The target was a methylmalonyl-CoA mutase domain-containing protein from Actinomycetes, possibly just one domain of it. The site spanned several helices, strands and loops, including the C-terminal tail.

Target sequence: MSSRVLIAKPGLDGHDRGAKIVARTLRDAGFEVVFTGIRQRVDTIVATALQEDVAVVGLSILSGAHLALTTRVVEGLRAAGAEDIAVVVGGTIPPDDVPRMKAAGAAAVFPTGTPLDAIVAQMRALTAVVPASPATP

Starting nanobody (VHH): QVQLVESGGGLVQAGDSLRLSCAASGRTFSIMPLGWFRQAPGKERERVASINHNSSKTDYADSVKGRFTISRDNAKRTLYLQMNTLKPEDTAVYYCAALDIDRNYYWGQGTQVTVSS

Predicted complex (target, then binder):
Amino acid sequence: MSSRVLIAKPGLDGHDRGAKIVARTLRDAGFEVVFTGIRQRVDTIVATALQEDVAVVGLSILSGAHLALTTRVVEGLRAAGAEDIAVVVGGTIPPDDVPRMKAAGAAAVFPTGTPLDAIVAQMRALTAVVPASPATP
Amino acid sequence: QVQLVESGGGLVQAGDSLRLSCAASGRTFSIMPLGWFRQAPGKERERVASINHNSSKTDYADSVKGRFTISRDNAKRTLYLQMNTLKPEDTAVYYCAALDIDRNYYWGQGTQVTVSS
């Protein structure tokens, strides 16, 4: 059974070309993708994630509000009892913000320029089981 | 970072049941894939069961399928292994494992399960 992913653009960001490319790439990789369109409210993103029973919420944020919007989505999912929905964030994210984004609850962060195959690989890792042959460090 | 502590092991007779628990610390537990591994004396560590972050996917070693059940409770940050119809061949140290997005493994210290005939 394929994993379902929600791709959303919260806030006042109207740029959807990158999000559409990511959504198409994930569909080609076998994910079931729900795309909510642009300028979505945080509470709508959370409600849609619950209604669609997604494994992952992907946020595409180019506005600079990435930390605040990520925090609100993670907190909204937690408040709804859905801590098992992973949040990933892509867009114009300065490298120095990545640790803060992860501390806020992002499972992965994909700054502009992240290769599409790397995004697919990490999305597969988030939704997979532990491999049968452990690579013990 | 995640710390894992197993409990629930012990000495039992063939045919008995045991339930292992793994308590986790760390904010990212609920989004990590988890697994139970075991290592018998003189053998390599092997995966017994695994479960993804939202419990929608599970996998089992052939030797335990139908007897063992993996589950997780993300609110309690706990992983479980229900072991039914135990056999002497199940004797091993059982380890809880978590895998982060960067593919780093986090291991517990292990809990001994000994099944006598």

All structures and binding outcomes here came from computation, and none was measured. Numbering is sequential along each chain, not an antibody scheme. Each design mutated the best nanobody so far, the incumbent, beginning with a starting sequence that had no reliable pose.

## Design 1: I31M, N52S

These mutations replaced Ile31 in CDR1 and Asn52 in CDR2, neither of which had assignable contacts. Computed binding stayed about level, so neither was kept. Met31 rested against target Ala86 and Ala107, while Ser52 grazed target Thr127, Ala128 and Val129.

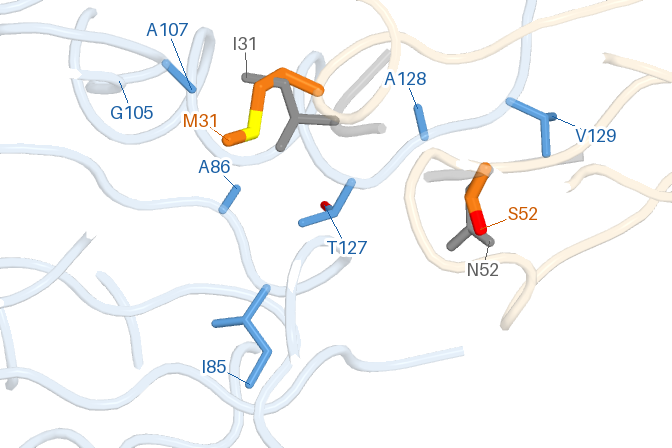
I31M and N52S are shown with old side chains gray, new ones orange and target residues blue, including Ala86, Ala107 and Val129. These views use one predicted model apiece and draw its polar contacts as dashes; only those that persist from model to model count as bonds in the text.

## Design 2: I51F, Y105H

Ile51 in CDR2 became aromatic, and Tyr105 in CDR3 took a smaller ring, again with no known starting contacts. The pair scored below the incumbent, and no dependable pose emerged to explain why.

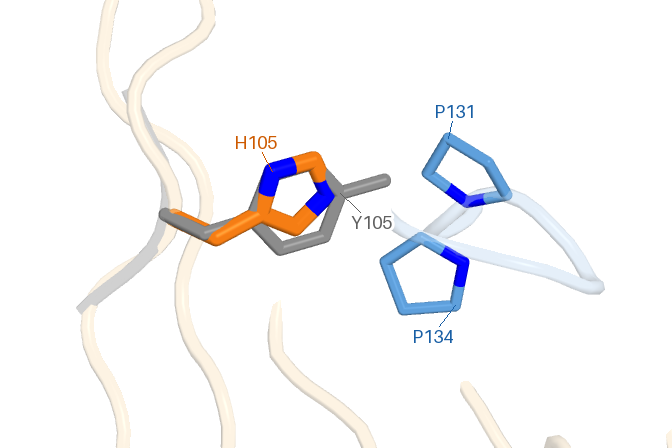
Y105H appears near target Pro131 and Pro134, with the old binder overlaid on the new pose.

## Design 3: N52Y, K57S

In the still unplaced CDR2, Asn52 grew into tyrosine and Lys57 shrank to serine. Computed binding went down. The pose remained uncertain, so contacts offered no explanation.

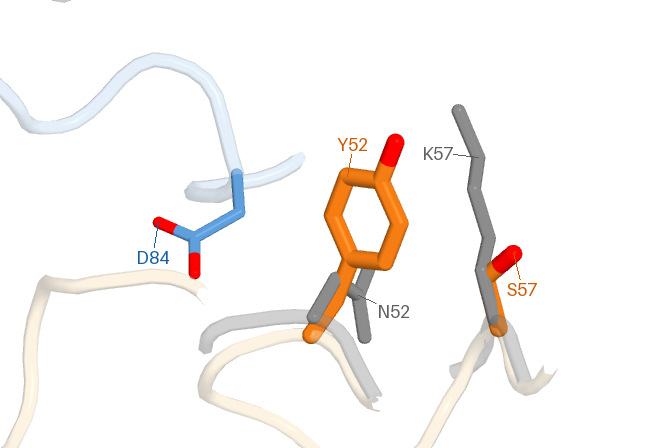
N52Y and K57S appear with target Asp84, the old binder overlaid on the new pose.

## Design 4: S30N, N52S

Ser30 in CDR1 gained an amide and Asn52 became serine; neither had established contacts. This design scored far above the start and became the incumbent.

Asn30 packed against and hydrogen-bonded to target Glu83, while Ser52 only skimmed the tail. An amide donor suits a carboxylate, and N52S had brought no gain alongside I31M, so S30N seemed the likelier contributor, although it was never tested alone.

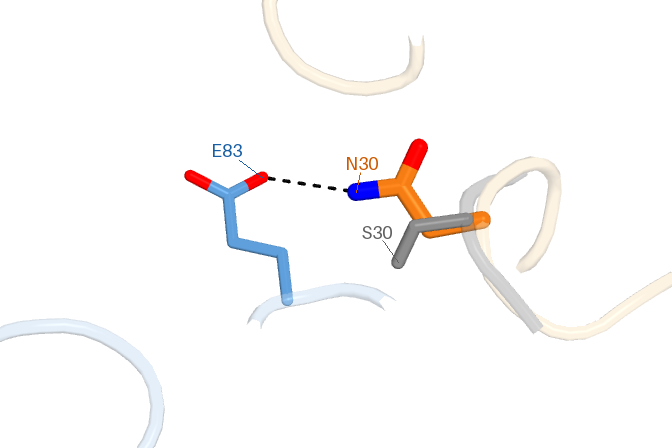
S30N is shown beside target Glu83.

## Design 5: N54R, T58Y

Both mutations enlarged CDR2 residues: Asn54 had leaned on target Asp84, and Thr58 had brushed target Val129. The result scored below the incumbent.

Arg54 formed salt bridges with target Asp53 and Asp84 and hydrogen-bonded to the backbone of target Val54, while Tyr58 stayed marginal. These apparently favorable contacts did not explain the decline.

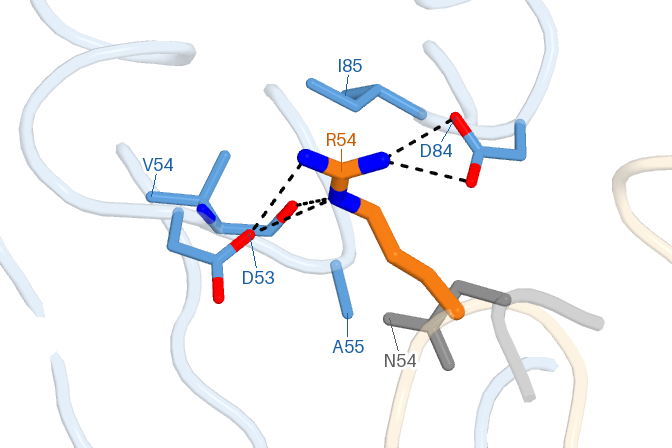
N54R is shown with target Asp53, Val54, Ala55, Asp84 and Ile85.

## Design 6: P33W, K57I

Pro33 in CDR1 had packed against target Val129. Lys57 had touched target Met1 and hydrogen-bonded to target Ser3 and the Thr127 backbone. With both replaced, computed binding went down sharply and the pose became unreliable. Tryptophan may have crowded the tail, and isoleucine's side chain could not supply lysine's hydrogen bonds.

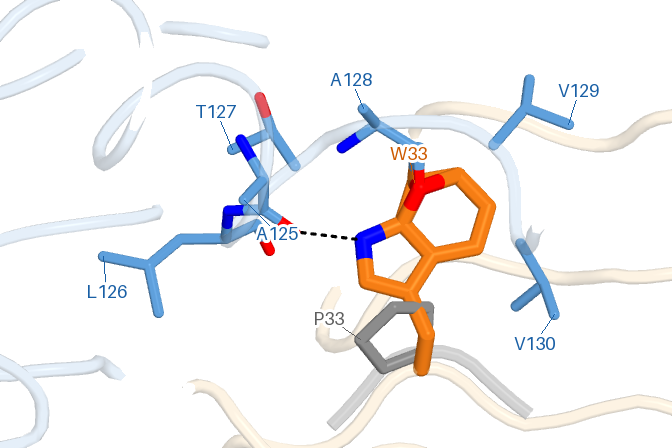
P33W is shown against target Ala125 through Val130.

## Design 7: N30R, S50T

Arginine replaced Asn30, the partner of target Glu83, and threonine replaced CDR2's Ser50, which had sat against target Val130. The design scored far below the incumbent and could not be placed with confidence. Arginine's length or threonine's extra methyl may have fitted poorly.

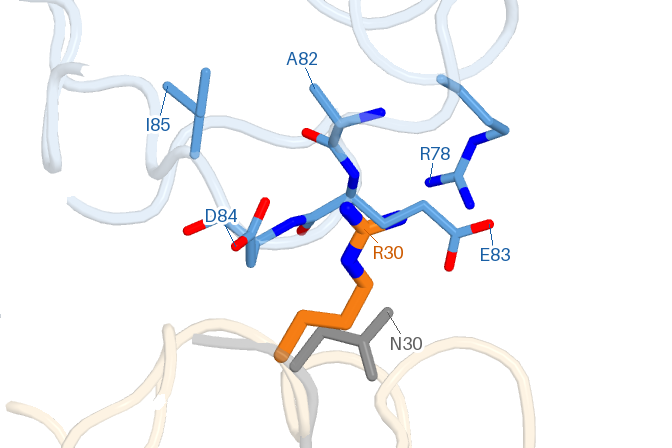
N30R is overlaid on the earlier pose near target Arg78, Glu83 and Asp84.

## Design 8: S50Y, S52Y

Two CDR2 serines became tyrosines: Ser50 had contacted target Val130, and Ser52 had lightly touched target Thr127 through Val129. Computed binding went far down, leaving no trustworthy pose. There was probably too little room for two rings beside the tail.

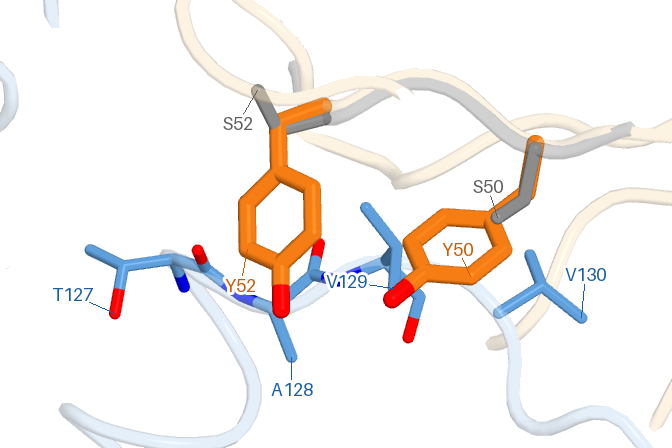
S50Y and S52Y are overlaid on the earlier pose beside target Thr127 through Val130.

## Design 9: K57Y, I101L

These mutations replaced Lys57, which had linked target Ser3 and Thr127, and CDR3's Ile101, which had rested on target Gln122 and Leu126. The variant scored far below the incumbent and lacked a reliable pose. Lost hydrogen bonds, leucine's different branching, or both could have been responsible.

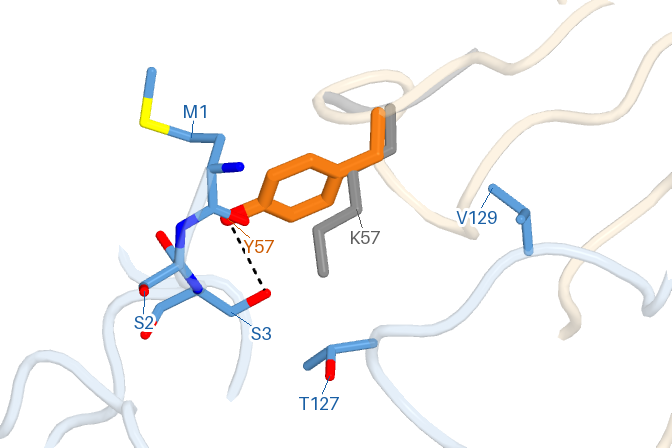
K57Y is shown with target Met1, Ser2, Ser3, Thr127 and Val129.

## Design 10: L34K, S50A

Leu34 in CDR1, which had only grazed target Val130, became lysine. Ser50, packed against that same valine, lost its hydroxyl. Computed binding went up, making this the incumbent.

Ala50 now met target Val129, while Lys34 remained peripheral. Binder Ile31 and Arg72 gained packing and a salt bridge, respectively, with target Asp84, although binder Asn54 and Tyr105 lost some packing. A small nonpolar residue plausibly suited the tail's valines, but the two mutations were not separated.

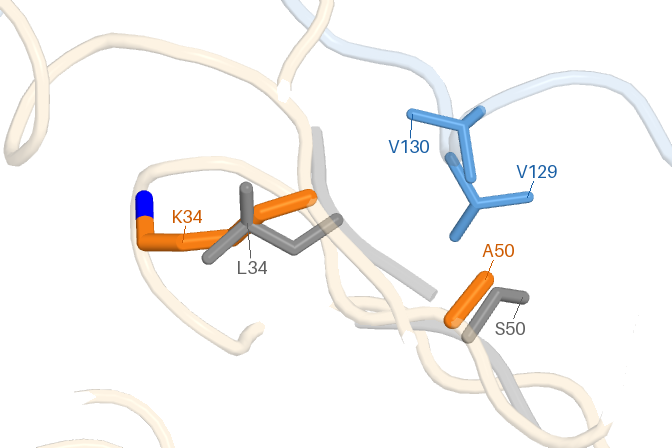
L34K and S50A are shown with target Val129 and Val130.

## Design 11: D102Q, Y105L

In CDR3, Asp102 had just reached target Lys102, and Tyr105 had lain against target Pro134. Removing the charge and the ring sent computed binding far down.

The pose shifted, and both new side chains made only glancing contact. Binder Lys34 gained a salt bridge to target Asp84, but Asn30 lost its hydrogen bond and Ile31 lost packing. The tyrosine ring may have helped set the orientation by stacking on proline.

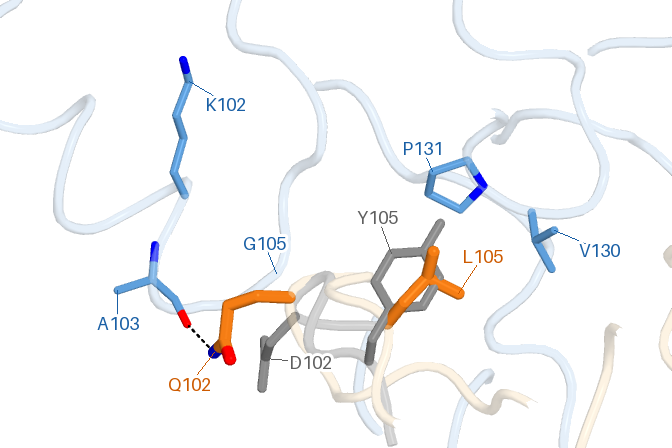
D102Q and Y105L appear near target Lys102 and Val130, with the old binder overlaid on the new pose.

## Design 12: I31V, L99R

Ile31, nestled against target Asp84, Ala86 and Ala107, was shortened, and CDR3's Leu99, on target Val130, became charged. This scored far below the incumbent.

Val31 merely brushed target Glu83, and Arg99 hydrogen-bonded to the backbone of target Leu126. That bond probably could not repay the hydrophobic packing lost at both positions.

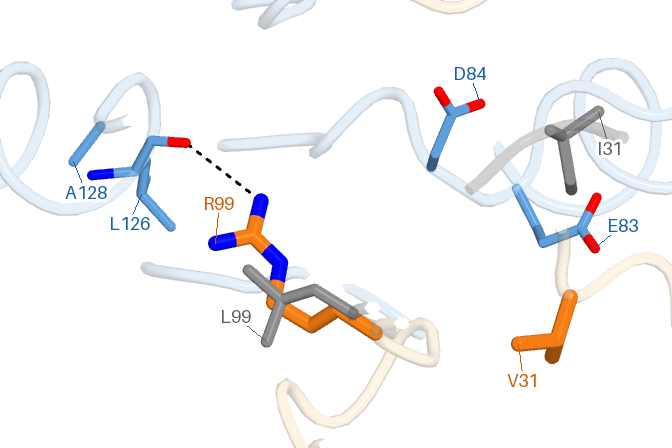
I31V and L99R appear near target Glu83 and Leu126, with the old binder overlaid on the new pose.

## Design 13: M32L, I101V

Met32 in CDR1, without a persistent target contact, became leucine. Ile101, on target Gln122 and Leu126, was trimmed to valine. Computed binding went up greatly, and both mutations were carried forward.

Val101 kept those partners and added target Ala108, while Leu32 made no lasting contact. Binder Pro33, Asn54 and Asn74 gained packing on target Leu126, Asp84 and Glu83, respectively, though binder Asn30 lost its hydrogen bond. Valine may have allowed closer seating, or Leu32 may have reshaped CDR1.

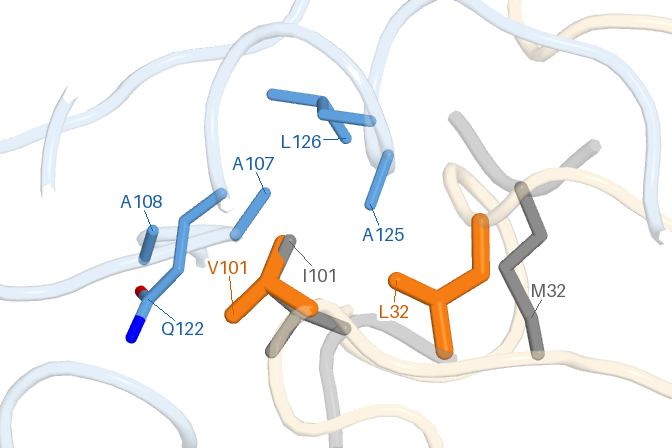
M32L and I101V are shown with target residues including Ala108, Gln122 and Leu126.

## Design 14: R27N, D102Y

Arg27 in CDR1 had formed a salt bridge with target Glu75, and binder Asp102 another with target Lys102. Replacing both left computed binding about unchanged, and the incumbent stayed.

Asn27 hydrogen-bonded to the backbone of target Ala103, and Tyr102 leaned on target Gln122. Either these contacts compensated or the salt bridges had contributed little.

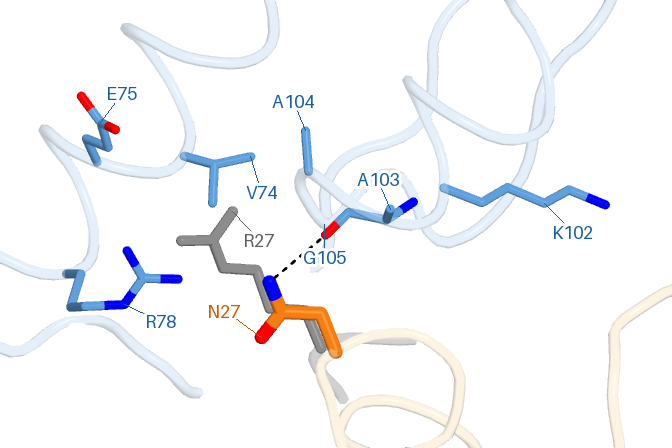
R27N is shown with target residues including Glu75, Ala103 and Gly105.

## Design 15: L99V, R103G

Two CDR3 residues shrank: Leu99 had covered target Val130 and Pro131, whereas Arg103 had no stable target partner. The design scored about level with the incumbent and was not kept. Val99 retained only the Val130 contact, and binder Arg47 also left target Pro131, suggesting that packing on this proline was dispensable.

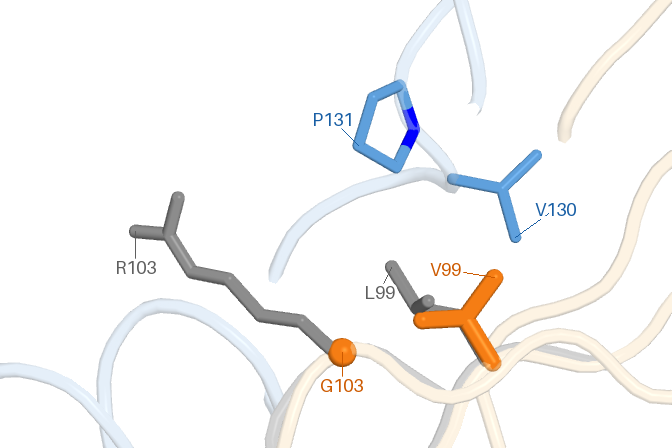
L99V and R103G are shown with target Val130 and Pro131.

## Design 16: N30S, L99V

Asn30, by now without a steady contact, reverted to serine, and Leu99, on target Val130 and Pro131, was shortened again. Computed binding hardly moved, so the incumbent remained. Val99 still met target Val130 and Ser30 had no regular partner, so any earlier benefit of Asn30 had apparently faded.

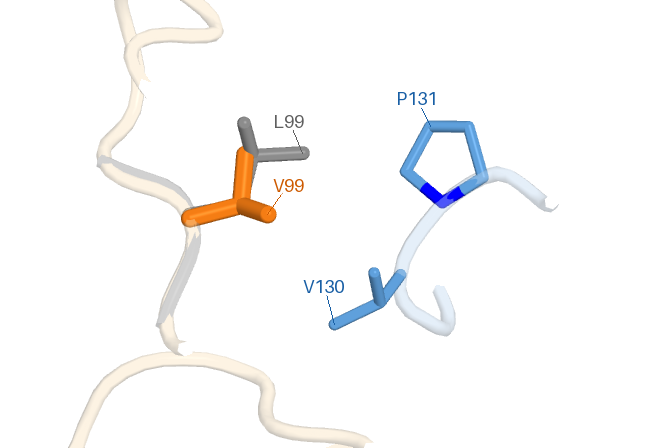
L99V is shown beside target Val130 and Pro131.

## What the predictions favored

Design 13 was the overall best, scoring far above the start with a confidently predicted interface. It carried S30N, M32L, L34K, S50A, N52S and I101V.

Final sequence: QVQLVESGGGLVQAGDSLRLSCAASGRTFNILPKGWFRQAPGKERERVAAISHNSSKTDYADSVKGRFTISRDNAKRTLYLQMNTLKPEDTAVYYCAALDVDRNYYWGQGTQVTVSS

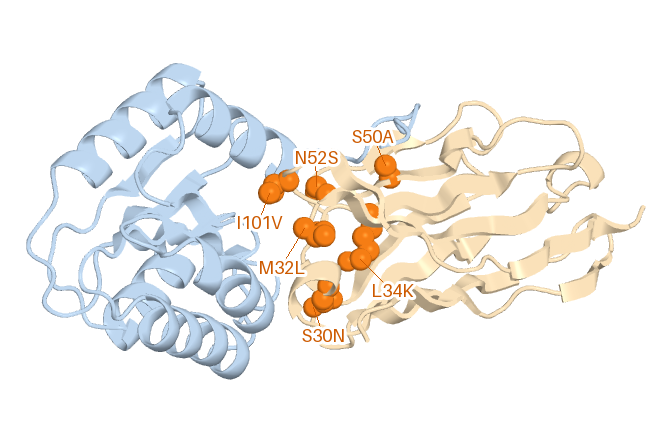
The final complex shows the target in pale blue and the binder in pale orange, with side chains changed from the start as orange spheres.

The predictions favored a largely nonpolar surface for the target's tail, from Val129 to Pro134, supplied by binder Ala50, leucine or valine at 99, and the rings of Phe37, Tyr105 and Trp107. Binder Ile31 covered target Ala86, while compact Pro33 and Val101 met target Leu126. Polar binder residues Thr28, Arg47, His53 and Lys57 hydrogen-bonded to the target backbone, whereas the salt bridges from positions 27 and 102 were replaceable.

Because mutations came in pairs, single-position lessons remained inferences. On the binder, the predictions argued against bulk at 33, 50 and 52, replacing Lys57 or Tyr105, and shortening Ile31 while charging position 99. They favored small side chains at 50 and 52 and snug hydrophobic packing around them.